Q: What surface of the target, a FeoA family protein from Wielerella bovis, does this nanobody cover?

A: It covers a patch where strands and neighboring loops meet helices, mixing aromatic and aliphatic side chains with charged ones. Every structure and binding outcome here is a computed prediction rather than a measurement.

Q: Here are the sequences, each numbered sequentially rather than by an antibody scheme.

Target: MNAIQLDALPKGMIATITEIITNPHFGEHDDSVSQRLVALGFGQGQTVEVVARGILGTGPYAVRLGNQSQFFLRHAEARKIMCIPSQAA

Starting nanobody: EVQLVESGGGLVRAGGSLRLSCAASLRTLDINRLAFGWFRQDPGKEREFVAAIFWGDGLTSYPDSVKGRFTISKDNARNAVYLQMNNLKPEDTAVYYCAVEEGVFSVNGEADYWGQGTQVTVSS

Backbone model:
């Protein structure tokens, strides 16, 4: 039941986004990064799946939302997205 | 704001090579926060993602359809990105568009800024 950051979500596992959190990496730009992510569809309740990862494991992350939109995210952006993995039985 | 101008399209024989350029004119945006990419589109079809590069750290991504044949690169001095297309095939024929997004890169063709497109035609 615990939320994890998107960069920790196993490849192929579907999760539900719970919130966008701050990341000190972005400094004064953090709020605008959060607003951008929400505008693109990374809002609470949206489903998300990591479909591919970069070779070095630090990104980029290829992700797919429940509405089939796909994005490449860097590691710093992925760490801002909190999600709860699906536990469908 | 961002203005993008593509160039380098044309007619080429199958097996040949072509290099597309996308020159960016930036006003207030920090280029290191931008992702650049190329899409292509046949008439009546949706745009297809071809390549992306995150300017700040140089990370690149490609779909399997072009991996190994196409290379995206950047030129810091000219604020430009390039698409080197090798071993071209007739199915690569399309209008190629340069696109820019802040922070992330949308694979589904929902970028913030687009160029006018440049035609690439690959003949048998």
């Amino acid at each position: 039941m615990n939320a994890i950051q998107l960069d920790a979500l196993p490849k192929g596992m579907i999760a539900t986004i719970t919130e966008i959190i701050t990341n000190p990496h972005f400094g004064e730009h953090d709020d605008s990064v959060s607003q951008r992510l929400v505008a693109l569809g990374f809002g609470q309740g949206q489903t998300v799946e990591v479909v591919a990862r970069g070779i070095l494991g630090t990104g980029p992350y290829a992700v797919r939302l429940g509405n089939q939109s796909q994005f490449f995210l860097r590691h710093a952006e992925a760490r801002k997205i909190m999600c709860i993995p699906s536990q469908a039985a | 704001e961002v203005q993008l101008v593509e160039s380098g399209g044309g007619l080429v024989r199958a097996g040949g090579s072509l290099r597309l350029s996308c020159a960016a004119s930036l006003r207030t945006l920090d280029i290191n926060r931008l992702a650049f990419g190329w899409f292509r589109q046949d008439p009546g079809k949706e745009r297809e993602f071809v390549a992306a590069i995150f300017w700040g750290d140089g990370l690149t991504s490609y779909p399997d359809s072009v991996k190994g044949r196409f290379t995206i690169s950047k030129d810091n001095a000219r604020n430009a990105v390039y698409l080197q297309m090798n071993n071209l095939k007739p199915e690569d024929t399309a209008v190629y568009y340069c696109a820019v997004e802040e922070g992330v890169f949308s694979v589904n063709g929902e970028a913030d800024y687009w160029g006018q497109g440049t035609q690439v035609t690959v003949s048998s």

What happens with E101->D + V107->L in the binder's CDR3?

A: This variant ranks better than the start. E101 only grazed the target's R36, whereas the shorter D101 forms a salt bridge with it. Like the valine, L107 makes a backbone hydrogen bond with the target's Q70 and lies against Q70, F71 and F72. The binder's V104 also gains contact with F71. Either substitution could be responsible, and both are carried forward.

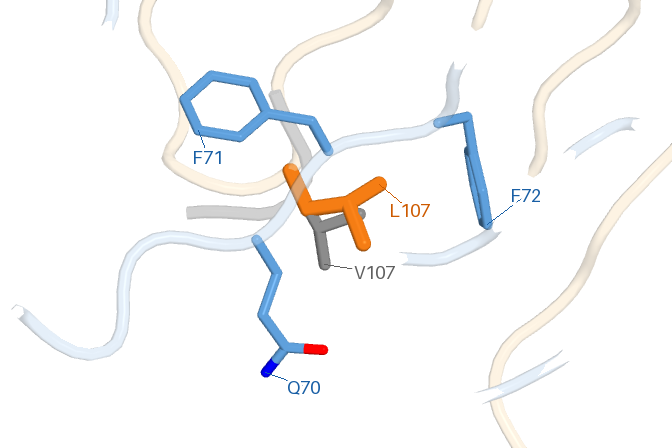
V107->L beside the target's Q70, F71 and F72, with the old side chain gray, the new one orange and target residues blue. In every panel, a dashed line is a polar contact in that particular model; the discussion ignores those that don't recur across predictions.

Q: What about F54->D in CDR2?

A: It ranks far worse than the best design so far. The phenylalanine rested against the target's F72, L73 and R74, and with aspartate the prediction finds no reliable placement for the binder. A small charged group is probably a poor replacement for a broad nonpolar ring, even near an arginine.

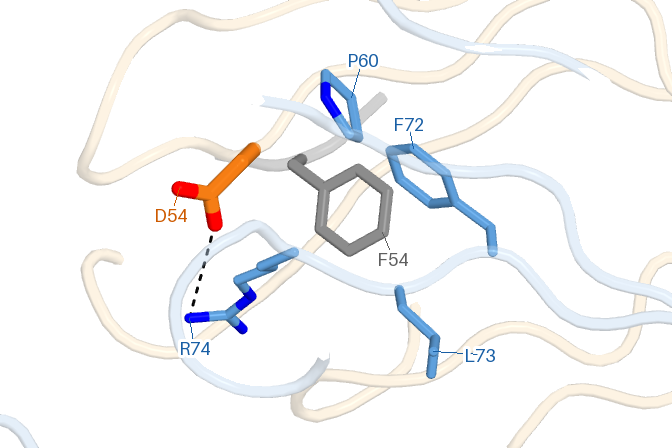
F54->D with the target's P60, F72, L73 and R74.

Q: How does S106->R in CDR3 fare?

A: The variant is predicted to bind much more tightly, and becomes the best design so far. Serine touched the target's F71, while arginine reaches L40 as well. Its long aliphatic stem plausibly covers this hydrophobic patch well enough to outweigh bringing a positive charge near the target's R36.

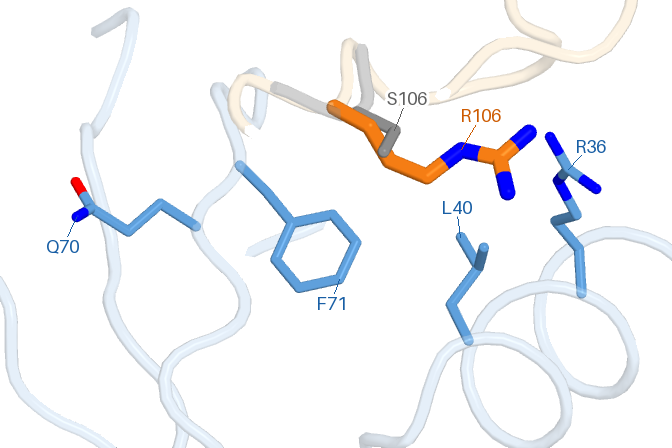
S106->R with the target's R36, L40, Q70 and F71.

Q: And V104->G + L107->R, both in CDR3?

A: Predicted binding is much weaker. V104 sat against the target's L40, F71 and L73, and L107 against Q70, F71 and F72; the variant has no dependable bound arrangement. Removing one hydrophobic side chain and making another charged could each do harm, and their effects cannot be separated here.

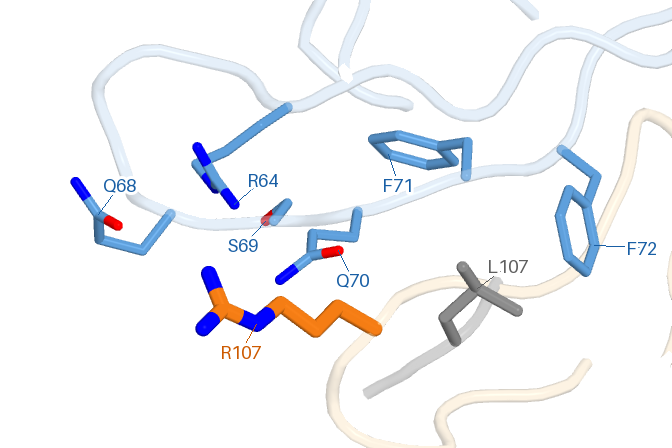
L107->R, laid onto the earlier design's pose, with the target's R64, Q68, S69, Q70, F71 and F72.

Q: What does F54->L do?

A: It ranks far worse. Leucine still touches the target's F72 and R74, and the binder's D57 gains a salt bridge with R74. However, the binder's F49 and F105 lose their packing against F72, and V104 loses the target's L40. This suggests that the ring helps seat the wider interface in a way that hydrophobicity alone does not.

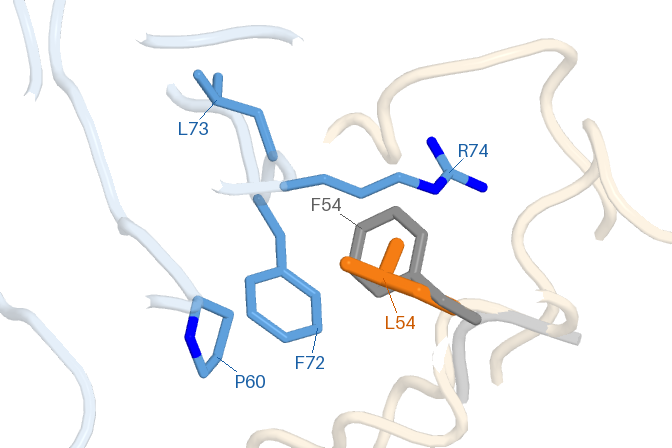
F54->L with the target's P60, F72, L73 and R74.

Q: What comes of R33->K in CDR1 + V104->I in CDR3?

A: Together they rank far below the best design so far. Lysine keeps the arginine's contact with the target's H29 but loses its hydrogen bond to S32. Isoleucine adds the target's L37 and E77 to the valine's contacts, yet the binder's R106 leaves L40, and N108 loses the target's S69 and its hydrogen bond to the Q70 backbone. Extra bulk may displace CDR3, though the lysine could also be responsible.

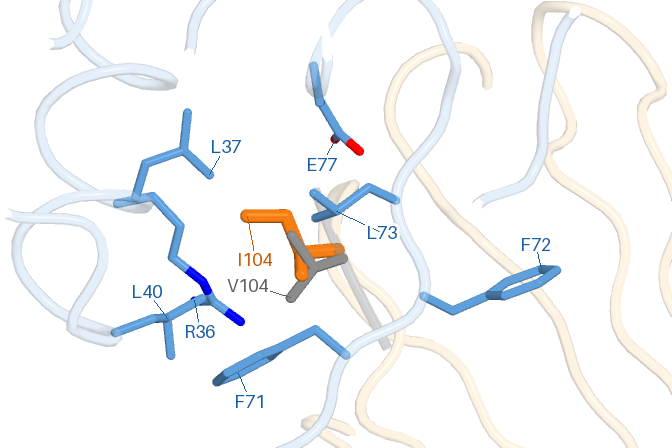
V104->I with the target's R36, L37, L40, F71, F72, L73 and E77.

Q: How about F54->G?

A: This variant is expected to bind far more weakly. Glycine has no side chain to lay against the target's F72 and R74, and no convincing complex emerges. Together with aspartate and leucine, it points to a need for a large, flat side chain here.

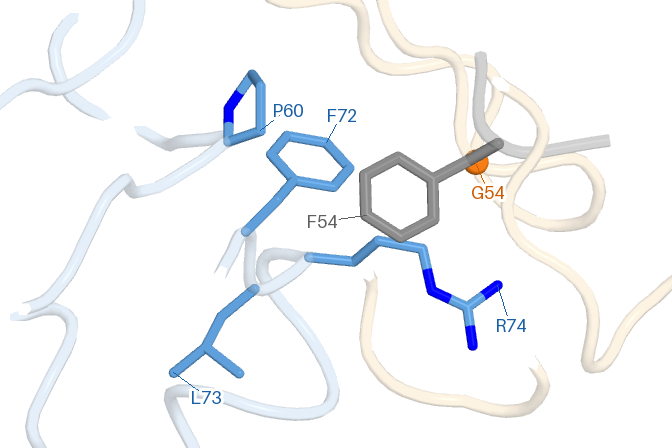
F54->G with the target's P60, F72, L73 and R74.

Q: What is the result of S61->E in CDR2 + D112->G in CDR3?

A: The ranking is much worse. E61 touches the target's F72 as serine did, but G112 gives up the salt bridge to the target's R36. The binder's N108 picks up contact with Q70 and a hydrogen bond to the Q68 backbone, evidently without compensating. The cost could come from the lost charge pair, from a carboxylate beside an aromatic ring, or from both.

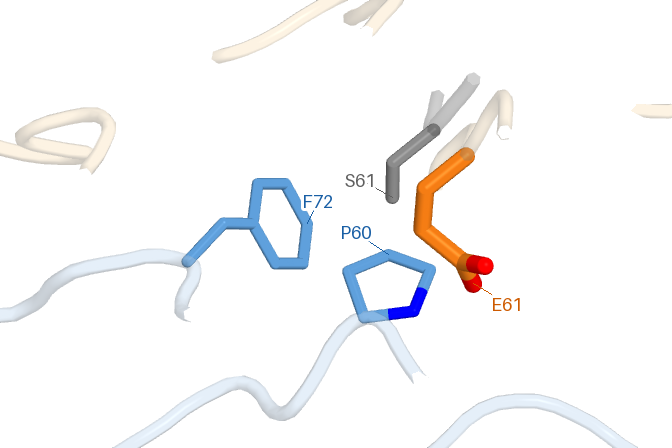
S61->E with the target's P60 and F72.

Q: And D57->R in CDR2 + V104->Y?

A: That pair ranks far worse. D57 only brushed the target's R74, while V104 nestled against L40, F71 and L73. The variant cannot be placed with confidence, so explanations are tentative: tyrosine may be too large for the valine's space, and R57 may be repelled by R74.

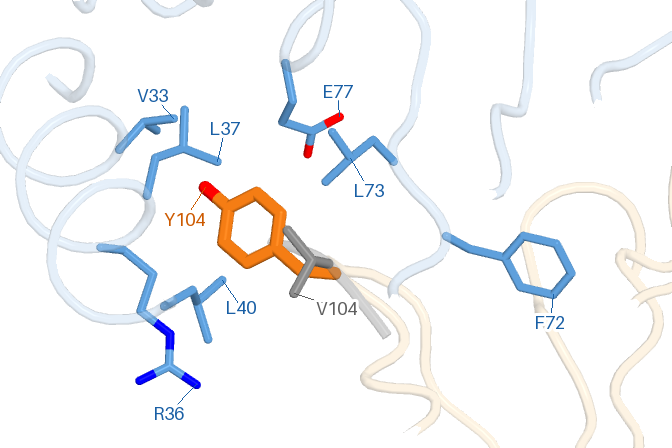
V104->Y with the target's V33, R36, L37, L40, F72, L73 and E77.

Q: What happens with S61->A + G103->N?

A: The variant is predicted to bind more tightly, and both substitutions join the best design so far. In CDR3, G103 hardly met the target's R74 and E77, whereas asparagine lies against V33 and E77 and hydrogen bonds to E77. Alanine keeps position 61 against the target's F72, although the binder's A52 loses that contact. An amide suits the acidic partner and a methyl suits the ring, but neither substitution is isolated.

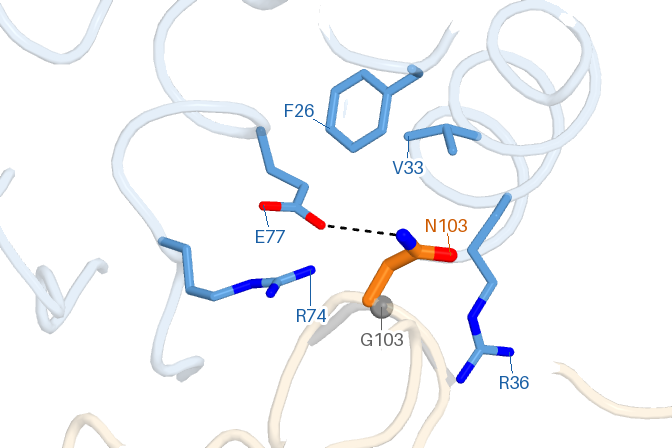
G103->N with the target's F26, V33, R36, R74 and E77.

Q: What about A61->G + E102->D?

A: It ranks about the same, so neither is kept. G61 largely loses the target's F72, while the binder's A52 regains it. D102 retains the hydrogen bond to the target's R36, which uses the backbone and so may tolerate a shorter side chain. The binder's N103 loses its packing against E77, and F105 against F72, with no clear net cost.

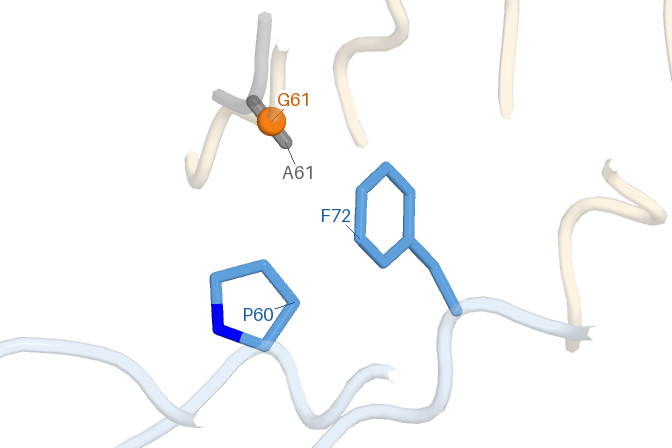
A61->G with the target's P60 and F72.

Q: How does D101->N + F105->W compare?

A: It ranks worse. Neutral N101 only skims the target's R36, so that salt bridge is gone, although the binder's E102 now leans against R36. Tryptophan preserves the phenylalanine's packing and backbone hydrogen bond with the target's F72. The lost charge is a plausible cause, but the larger ring may contribute.

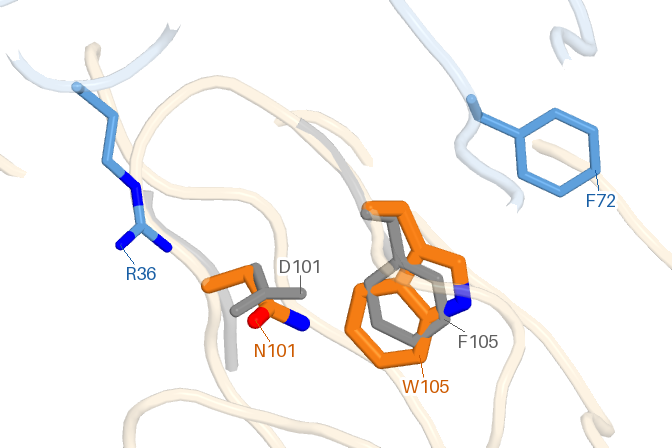
F105->W + D101->N with the target's R36 and F72.

Q: And N103->G + V104->A?

A: Weaker binding is predicted. Glycine gives up the asparagine's contact with the target's V33 and its hydrogen bond to E77. A104 makes a backbone hydrogen bond to E77 but no longer packs against L40, F71 and L73. Both substitutions remove side chain from the interface, probably leaving it less well filled.

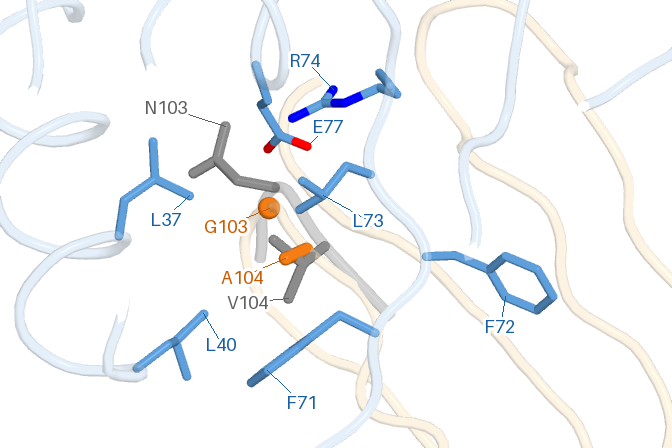
V104->A + N103->G with the target's L37, L40, F71, F72, L73, R74 and E77.

Q: What does L59->A in CDR2 + F105->R do?

A: The pair ranks below the best design so far. A59 still touches the target's P60, and R105 keeps both the packing and the backbone hydrogen bond with F72. With the same partners before and after, the contacts do not explain the decline, though both substitutions reduce hydrophobic character.

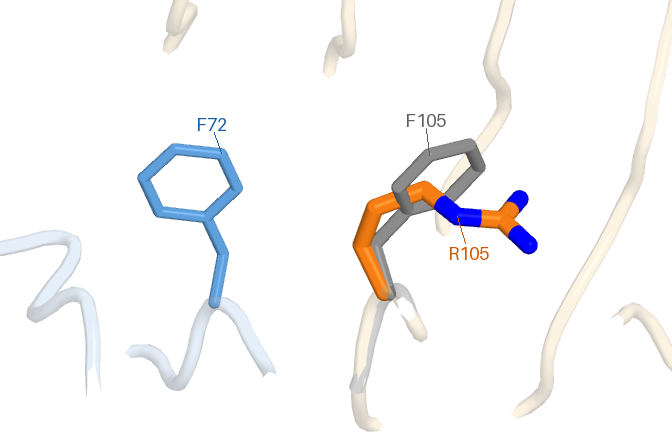
F105->R with the target's F72.

Q: What comes of R33->S + F54->L?

A: It ranks far worse. S33 loses the hydrogen bond to the target's S32 and merely brushes R74. Leucine keeps the target's P60, F72 and R74 but not L73. The binder's N32 gains a backbone hydrogen bond to R74, and A52 meets F72. Since F54->L alone is very costly in an earlier design, it may account for much of this result.

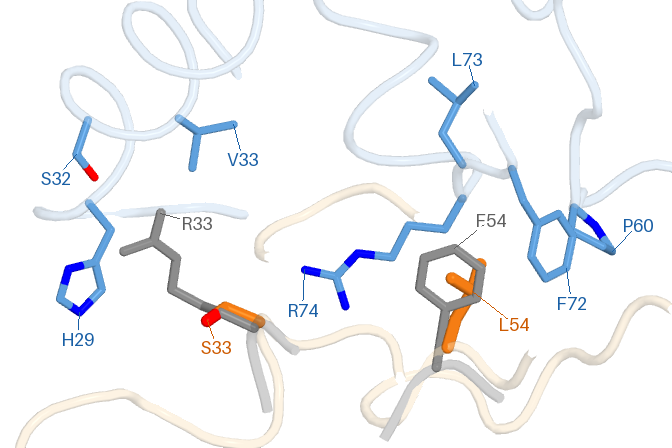
F54->L + R33->S with the target's H29, S32, V33, P60, F72, L73 and R74.

Q: How does D57->G fare?

A: The ranking is essentially unchanged, and the substitution is not kept. Aspartate had only marginal contact with the target's R74, and glycine has no consistent partner. The binder's N32 and G56 gain backbone hydrogen bonds to R74. The side chain at 57 appears to contribute little.

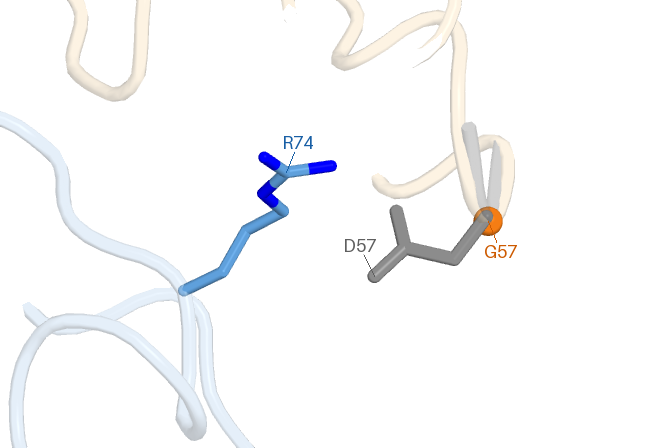
D57->G with the target's R74.

Q: What about N32->D in CDR1 + F54->D?

A: This variant is predicted to bind far more weakly. The binder's residue 32 only grazes the target's R74 either way. D54 does form a salt bridge with R74, but loses the ring's contacts with P60, F72 and L73, even as the binder's A52 gains F72. In line with F54->D alone, a charge pair seems unable to replace that packing.

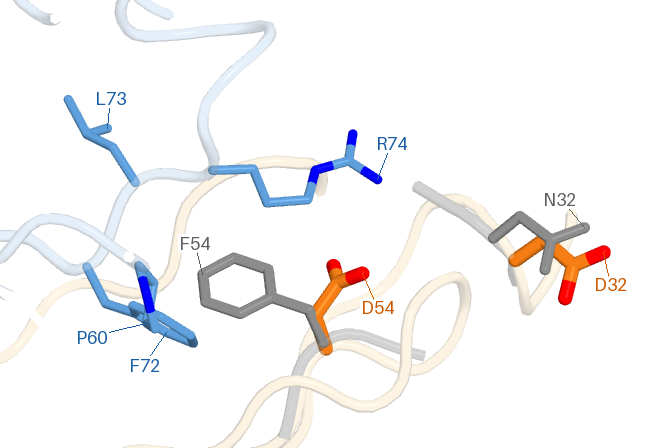
F54->D + N32->D with the target's P60, F72, L73 and R74.

Q: Which design is best overall?

A: It is the one carrying S61->A + E101->D + G103->N + S106->R + V107->L. It ranks far better than the start, and its interface is predicted with confidence.

Final nanobody: EVQLVESGGGLVRAGGSLRLSCAASLRTLDINRLAFGWFRQDPGKEREFVAAIFWGDGLTAYPDSVKGRFTISKDNARNAVYLQMNNLKPEDTAVYYCAVDENVFRLNGEADYWGQGTQVTVSS

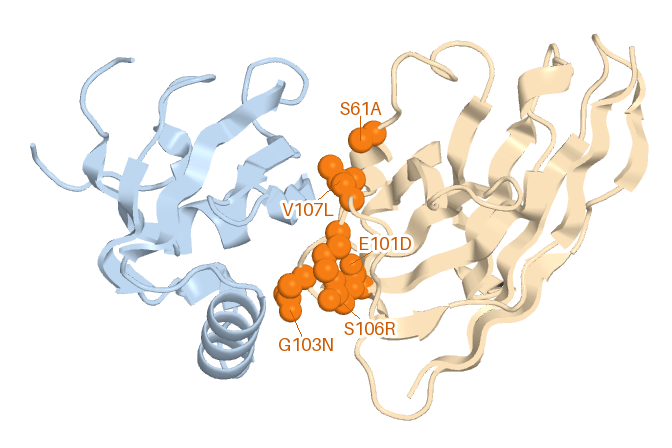
The whole final complex, with the target pale blue, the binder pale orange and side chains that differ from the start as orange spheres.

Q: What does this target want from a binder?

A: The predictions favor a CDR3 that runs along the target's strand, with the binder's 105 and 107 making backbone hydrogen bonds to F72 and Q70, and nonpolar side chains covering the surface around them.

The clearest single-substitution evidence is at binder positions 54 and 106. Phenylalanine is favored at 54, against the target's P60, F72, L73 and R74; leucine, glycine and aspartate all rank far worse. At 106, arginine's long side chain reaching the target's L40 and F71 is strongly preferred over serine.

Paired substitutions give less certain guidance. They favor the binder's V104 against L40, F71 and L73, along with F105 and L107 on the strand and a small residue at 61 beside F72. They also favor aspartates at 101 and 112 for the target's R36, N103 for its E77, and the binder's R33 for its S32. Binder positions 57 and 102 look more tolerant.

The predictions argue against replacing the ring at 54, shrinking or enlarging 104, removing the acidic partners of R36, and trading hydrophobic packing for charge.